The binder covers a largely hydrophobic surface of apolipoprotein D from Labrus. This surface combines a stretch near the target's N terminus, a group of strands rich in phenylalanine, and neighbouring loops that offer backbone groups for hydrogen bonding.

Target sequence: MKAMQVISLTLLCVMAASAQMLRFGKCPKPPVQANFDSSRYVGKWYEIMKLPTQFQKGECGTATYSPKSPGVIGVLNRELLKDGSINFIVGSAKVKHPSEPAKLEVSFTDIPSPPGPYWVLSSDYETHSLVYGCSDFGLFRLEFAWILSREPTMSEETLQSMQSILSAAGVNPEKMVATNQDETYCAPMNQ

Starting minibinder, 65 residues: SEEKLEEMEEGFEELLRDVEDEEHDLYQFLIRNGFADYTIEEIKEVLRQQYLQTVAEYIEEEAAQ

Structure prediction before any mutation:
């Protein structure tokens, strides 16, 4: 296969594995976690599944949230790259309207961009969190979704429950991909 | 419908023009969300592939009605 054909085939395979981020129509307004309490949400979360995009380069993804001030959460996202190094991004999440504490906006310190929406659709704080983000751009929307867990695994029952909520919001759960959280492979994250 | 598909194509062409403007909210949103290492032409190719998939889903849904 010629080098150009190999590059094109590889790019096509990457696109086929990527999430359908770009959708026609306006962002949905799904219900969010009632009475969301950010003080119970802090700590470490493991990424279990995500709607993939072109911007995650590693495995073993985690998000660690820390208190900063009322309505403001510190964000540390970490992942293990193929070369064994740990990539991380630092930012903050802020409640946009105090009456809607489950609807946050996230910005990252080293990326000059507007904040992105971070809506907690469902969380029991102790096992799972379902996160959705969506922004309108003309006739289209860009959307993201994550299923997070306090452990590097999640029961099939909980996973199916989270996927049902996503489906009700118009996100096809079959477009989501699993993150590698294998204990042996991800051991470097514990250093 | 054919009229809706034409509207989608025109809207998508505007989306592609918006991504060429580095001060536009769309470009900055994409850079924040994983496209910082991509050229504008690579971003447009990703968006085009996803647009084609979105159009295919629209046609399939309309045919199922």
């Amino acid at each position: 296969m010629k080098a150009m054909q190999v590059i094109s085939l590889t790019l096509l395979c990457v696109m086929a594995a990527s999430a359908q981020m770009l959708r026609f129509g306006k962002c949905p307004k799904p219900p969010v976690q009632a009475n969301f309490d950010s003080s119970r949400y802090v700590g470490k979360w493991y990424e279990i599944m995500k709607l993939p995009t072109q911007f995650q380069k590693g495995e073993c993804g985690t998000a660690t949230y820390s208190p900063k001030s009322p309505g403001v959460i510190g964000v540390l996202n970490r992942e293990l790259l193929k070369d064994g190094s740990i990539n991380f991004i630092v930012g903050s999440a802020k409640v946009k309207h105090p009456s809607e504490p489950a609807k946050l906006e996230v910005s990252f310190t080293d990326i000059p961009s507007p904040p992105g929406p971070y809506w907690v659709l469902s969380s029991d704080y102790e096992t799972h969190s379902l996160v959705y983000g969506c922004s309108d751009f003309g006739l289209f929307r860009l959307e993201f979704a994550w299923i997070l867990s306090r452990e590097p695994t999640m029961s099939e029952e909980t996973l199916q429950s989270m996927q049902s909520i996503l489906s009700a919001a118009g996100v096809n759960p079959e477009k989501m991909v699993a993150t590698n959280q294998d204990e042996t492979y991800c051991a470097p994250m514990n250093q | 419908s054919e009229e809706k598909l034409e509207e989608m194509e025109e809207g998508f062409e505007e989306l592609l023009r918006d991504v060429e403007d580095e001060e536009h909210d769309l470009y900055q949103f994409l850079i924040r969300n994983g496209f910082a290492d991509y050229t504008i032409e690579e971003i447009k190719e990703v968006l085009r592939q996803q647009y084609l998939q979105t159009v295919a889903e629209y046609i399939e849904e309309e045919a199922a009605q």

The binder has three helices. Helix 1 lies against target Leu22, Phe24 and Phe140, while helix 2 covers target Phe137, Leu142 and Phe144 and reaches the target loop around Pro114. The binder loop that follows meets target Gln54 and Lys57, and helix 3 runs along target Ala19 to Phe24.

All structures here are models, and every effect on binding is predicted from them rather than measured. Each candidate is made from the best design so far, the incumbent, and compared with it. Mutations are always in the binder, and target residues are labelled as such.

## Candidate 1: G11V/F12M

In helix 1, Gly11 grazes target Leu139 and Phe140, and Phe12 rests against target Leu22 and Phe140. The candidate ranks far lower than the start. It yields no reliable pose, so we can only suppose that valine crowds a tight spot or that methionine replaces the aromatic ring poorly.

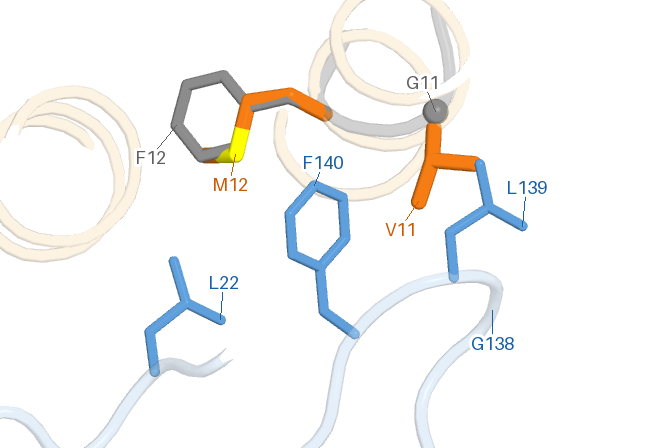
G11V/F12M laid onto the earlier pose, with old side chains gray, new ones orange, and target Leu22, Leu139 and Phe140 blue. Here and below, any dashes link polar atoms that lie close in one sampled model; a bond that most other predictions lack is treated as absent in the text.

## Candidate 2: L26K/R32L

In helix 2, Leu26 contacts target Phe137. Arg32 hydrogen-bonds to the backbone of target Val106 and lies against target Phe108, Ser113 and Gly116. Computed binding goes down. The pose shifts, and although Lys26 still meets target Phe137, Leu32 only brushes target Pro112 and Ser113. Losing arginine's reach and hydrogen bond is the likelier cause.

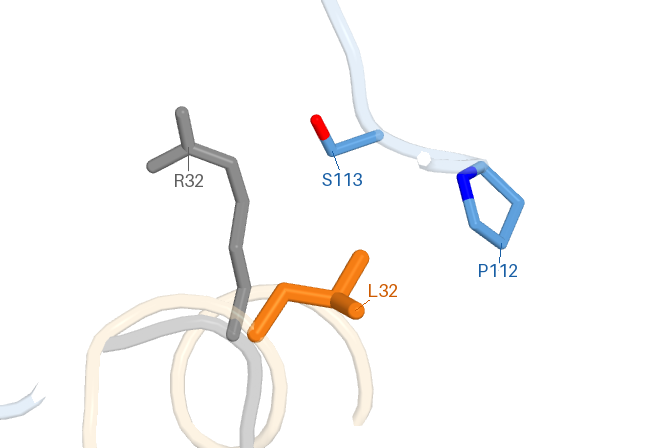
R32L near target Pro112 and Ser113, with the old binder laid onto the new pose.

## Candidate 3: D25P/Q28L

Asp25, in helix 2, lightly touches target Pro114 and Phe137, and Gln28 sits against target Pro114. The pair is predicted to be helpful, and this candidate becomes the incumbent. Leu28 covers target Ser113 and Pro114 and forms a backbone hydrogen bond with that serine, while Ile31 gains target Ile111 and Pro112. Leucine plausibly suits this proline-rich loop. Pro25 hardly contacts the target but may steady the beginning of its helix.

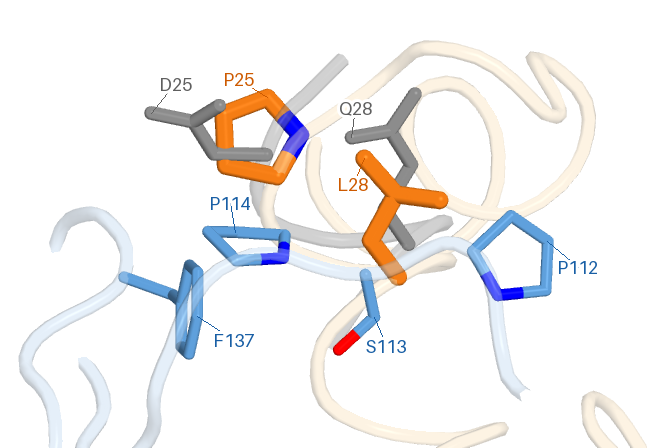
D25P/Q28L beside target Ser113, Pro114 and Phe137.

## Candidate 4: L28Q/I31L

Both positions face that same target loop, Leu28 at target Ser113 and Pro114, and Ile31 at target Ile111 and Pro112. The result ranks lower. Gln28 keeps its neighbours but loses the backbone hydrogen bond, and Leu31 scarcely reaches target Ile111. Either change could loosen the fit to the loop.

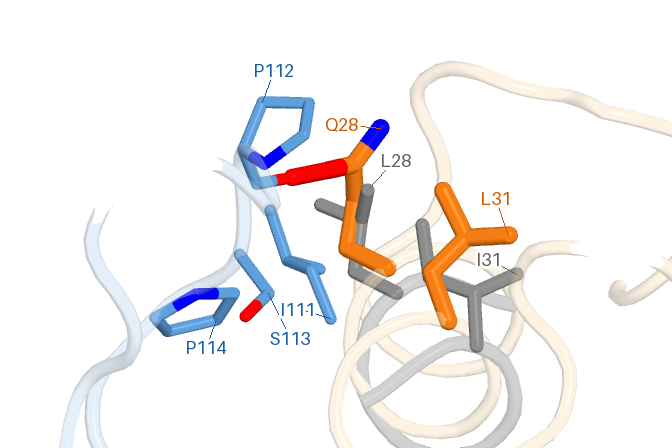
L28Q/I31L along target Ile111 to Pro114.

## Candidate 5: L30E/N33R

Further along helix 2, Leu30 contacts target Met21 and Leu142. Asn33 touches target Phe144 and has a backbone hydrogen bond with target Thr53. Computed binding goes down sharply. In a shifted pose, Glu30 only skims target Leu142, and Arg33 lies against target Phe55 and Ile111. A carboxylate is probably costly in so nonpolar a site, though the arginine may contribute.

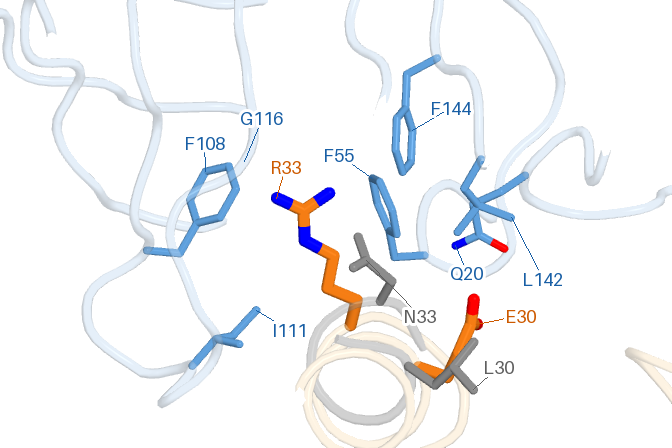
L30E/N33R among target Phe55, Ile111, Leu142 and Phe144, with the old binder laid onto the new pose.

## Candidate 6: P25Y/V46F

Pro25 makes marginal contact with target Phe137, as does Val46 of helix 3 with target Thr53. These mutations are predicted to be very harmful. No dependable pose emerges to explain why, although an aromatic ring may be too bulky at either position.

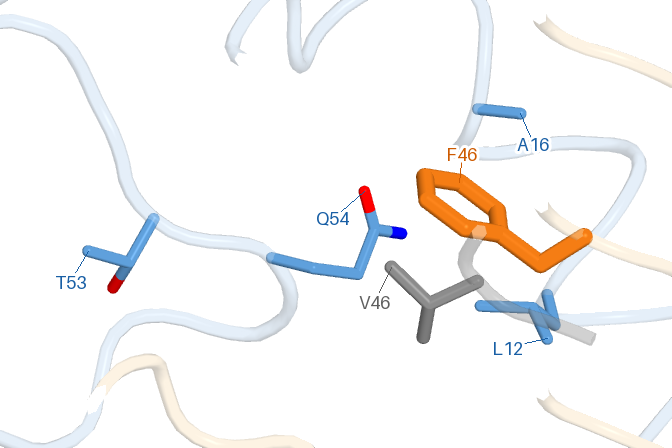
V46F with target Leu12, Ala16, Thr53 and Gln54.

## Candidate 7: F29Q

Phe29, in helix 2, sits among target Ser135, Phe137, Leu142 and Phe144. With glutamine there, the design ranks higher and takes over as incumbent. Gln29 retains the hydrophobic neighbours and hydrogen-bonds to target Ser135. The likely advantage is that its amide can partner a hydroxyl within an otherwise greasy patch.

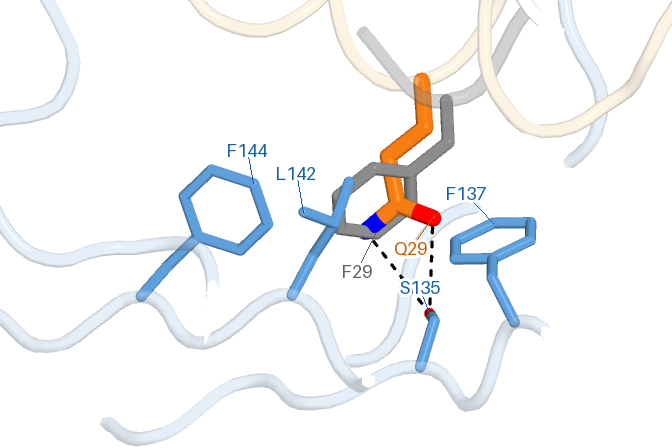
F29Q with target Ser135, Phe137, Leu142 and Phe144.

## Candidate 8: F35T/Y51L

Phe35, in the binder loop, nestles against target Met21, Thr53 and Gln54, while Tyr51 of helix 3 meets target Phe140. This candidate ranks far lower. Leu51 keeps its partner, but the pose moves and Thr35 makes only faint contacts, including target Asn87 and Ile89. The large ring at position 35 may be what seats the loop.

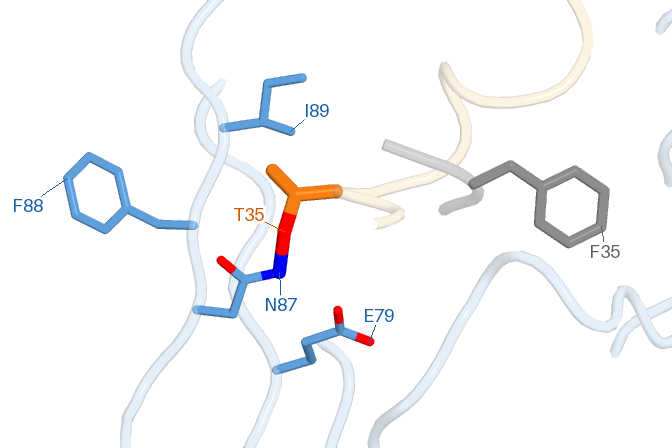
F35T near target Asn87 and Ile89, with the old binder laid onto the new pose.

## Candidate 9: L28Q/Q53E

Leu28 lies on target Ser113 and Pro114, and Gln53 of helix 3 on target Gln20. Together the mutations are predicted to be harmful. Gln28 holds the same contacts, whereas Glu53 leaves target Gln20 and only just reaches target Lys175. Both returns to Gln28 rank lower, which suggests a preference for leucine, although neither isolates it.

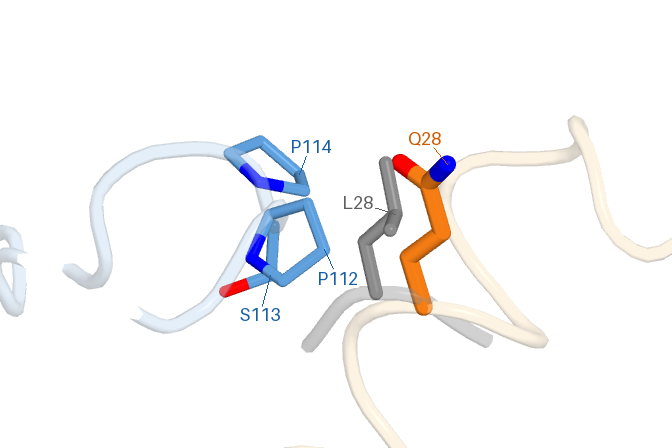
L28Q beside target Pro112, Ser113 and Pro114.

## Candidate 10: L15M/T54V

Leu15 of helix 1 touches target Phe140. Thr54 of helix 3 contacts target Arg23 and hydrogen-bonds to the backbone of target Phe24. Computed binding goes up, and both mutations are carried forward. Met15 spans target Leu22 and Phe140, and Val54 rests on target Leu22 and Phe24. Better hydrophobic coverage appears to outweigh the loss of polar contacts, including threonine's hydrogen bond and the salt bridge from Glu57 to target Arg23.

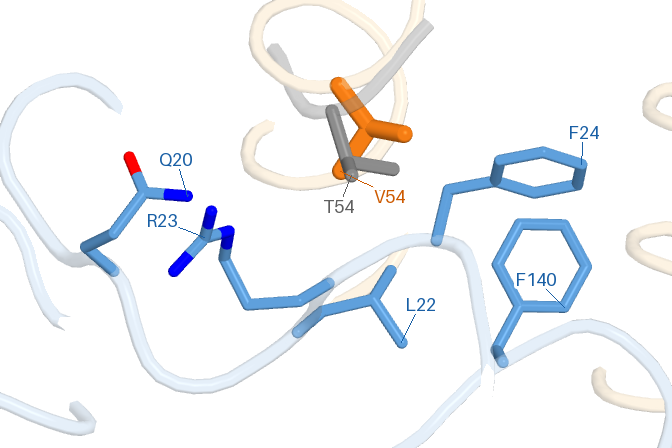
T54V with target Leu22, Arg23 and Phe24.

## Candidate 11: Y38T/Q50E

Tyr38, in the binder loop, contacts target Gln54. Gln50 of helix 3 lies against target Ala19, Met21 and Leu22 and hydrogen-bonds to the backbone of target Met21, Leu22 and Thr53. The pair is predicted to be strongly harmful. Thr38 meets target Phe55 instead, and of those hydrogen bonds Glu50 keeps only that to target Leu22. Glutamate has glutamine's shape but lacks its side-chain donor, which probably matters here.

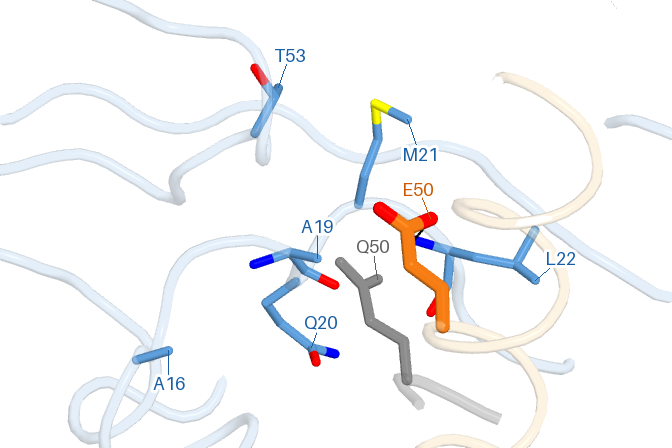
Q50E among target Ala19, Met21, Leu22 and Thr53.

## Candidate 12: D37W/Q50I

Asp37, in the binder loop, forms a salt bridge with target Lys57, and Gln50 bonds to the target backbone as just described. Computed binding goes down steeply, and the binder cannot be placed with confidence. Tryptophan cannot form the salt bridge, nor isoleucine the side-chain hydrogen bonds, so either could be responsible.

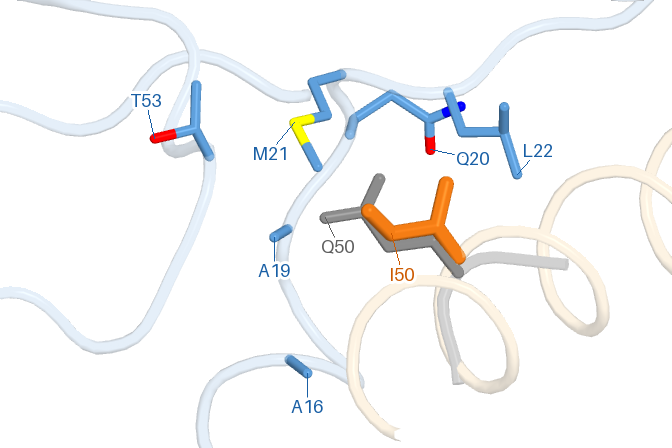
Q50I laid onto the earlier pose, near target Met21, Leu22 and Thr53.

## Candidate 13: L47A/Q50N

Leu47 of helix 3 just brushes target Met21 and Leu22, a turn away from Gln50 and its hydrogen bonds. The design ranks far below the incumbent, with no trustworthy pose. Asparagine keeps the amide but may be too short, and alanine may weaken the binder's own core.

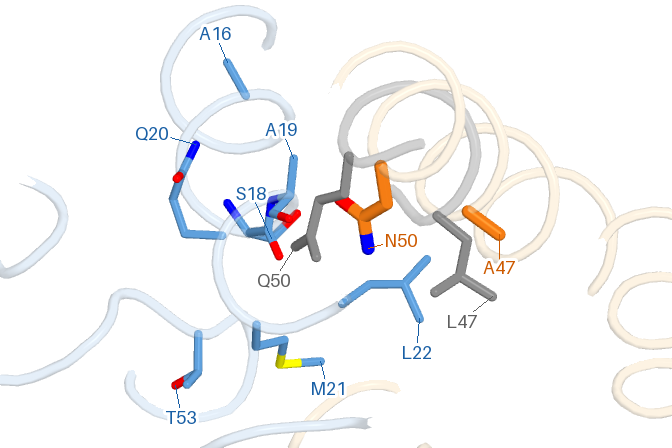
L47A/Q50N with target Ala19, Met21, Leu22 and Thr53.

## Candidate 14: L30I/V46L

Leu30 sits against target Met21 and Leu142, while Val46 grazes target Met21 and Thr53. The changes are predicted to be very harmful. Ile30 retains only a light touch on target Leu142, and Leu46 reaches target Val14 and Phe55. Elsewhere, Ile31 loses target Ile111. Both replacements are hydrophobic, so side-chain shape is the likely problem.

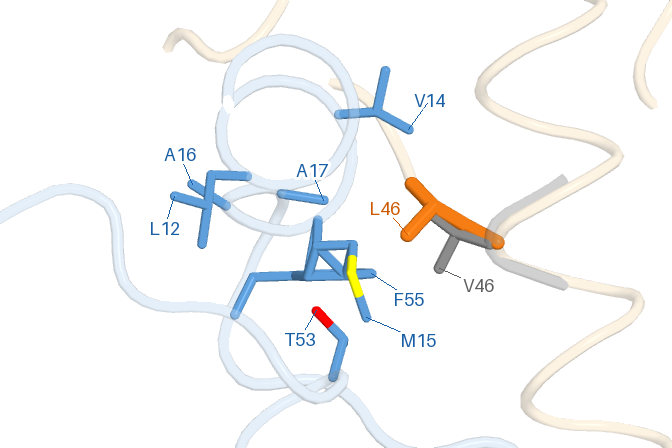
V46L with target Val14, Thr53 and Phe55.

## Candidate 15: L26A/Q29L

Leu26 covers target Phe137 and Leu142. Gln29 touches target Phe137 and hydrogen-bonds to target Ser135. Computed binding goes down a long way. Ala26 keeps only target Phe137, and Leu29 contacts target Ser135, Phe137 and Leu142 without a hydrogen bond. This fits a preference for a polar tip at position 29, though shrinking Leu26 may also be costly.

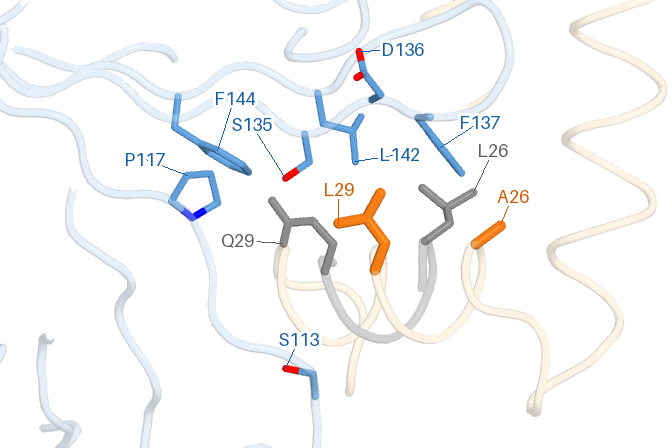
L26A/Q29L against target Ser135, Phe137 and Leu142.

## Candidate 16: N33R

In the incumbent, Asn33 rests against target Phe144. With arginine as the sole change, the candidate ranks lower. Arg33 keeps that contact and adds packing and a backbone hydrogen bond with target Thr53. However, Gln50 loses its own bond to that threonine, and Tyr38 loses target Gln54. The longer side chain seems to gain contacts at its neighbours' expense.

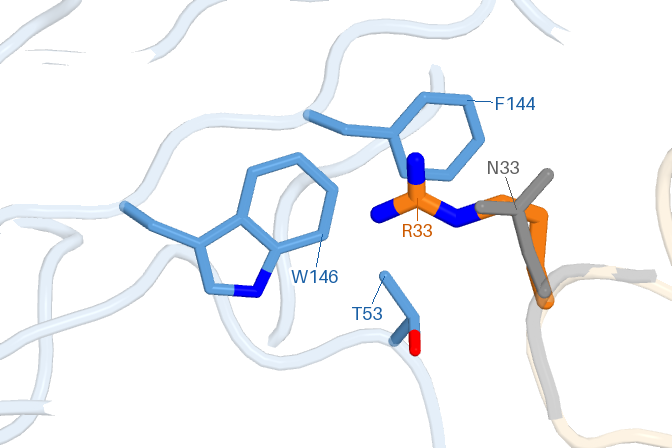
N33R with target Thr53, Phe144 and Trp146.

## The resulting design

Candidate 10 is the best overall. It carries L15M/D25P/Q28L/F29Q/T54V, ranks far higher than the start, and has a confidently predicted interface.

Final sequence: SEEKLEEMEEGFEEMLRDVEDEEHPLYLQLIRNGFADYTIEEIKEVLRQQYLQVVAEYIEEEAAQ

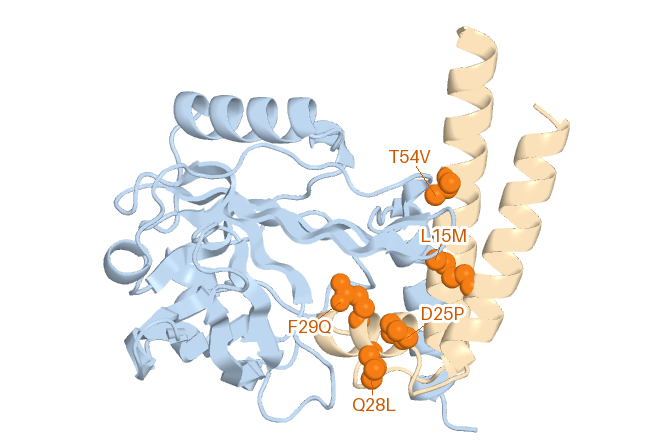
The whole final complex, with the target pale blue, the binder pale orange, and side chains that differ from the start as orange spheres.

## What this target wants

The predictions favor hydrophobic side chains of a fitting shape over the target's nonpolar patches. Phe12, Met15 and Val54 cover the patch formed by target Leu22, Phe24 and Phe140. Leu26 and Leu30 meet target Leu142, Leu28 and Ile31 follow the proline-rich target loop, and Phe35 sits by target Met21. Most of these preferences are inferred from paired mutations, so their individual weights are uncertain.

The predictions also favor polar groups where a specific partner is within reach. The clearest case is Gln29 with target Ser135. Gln50 bonds to the target backbone, and every candidate that replaces it ranks far lower, though always with a second mutation. Arg32 at the backbone of target Val106 and Asp37 at target Lys57 also appear worth keeping.

The models argue against arginine at binder position 33 and, less directly, against a charge or altered branching at 30, larger residues at 46, and smaller ones at 32 or 35. Even a conservative swap deserves caution, as does a new contact that displaces an existing one.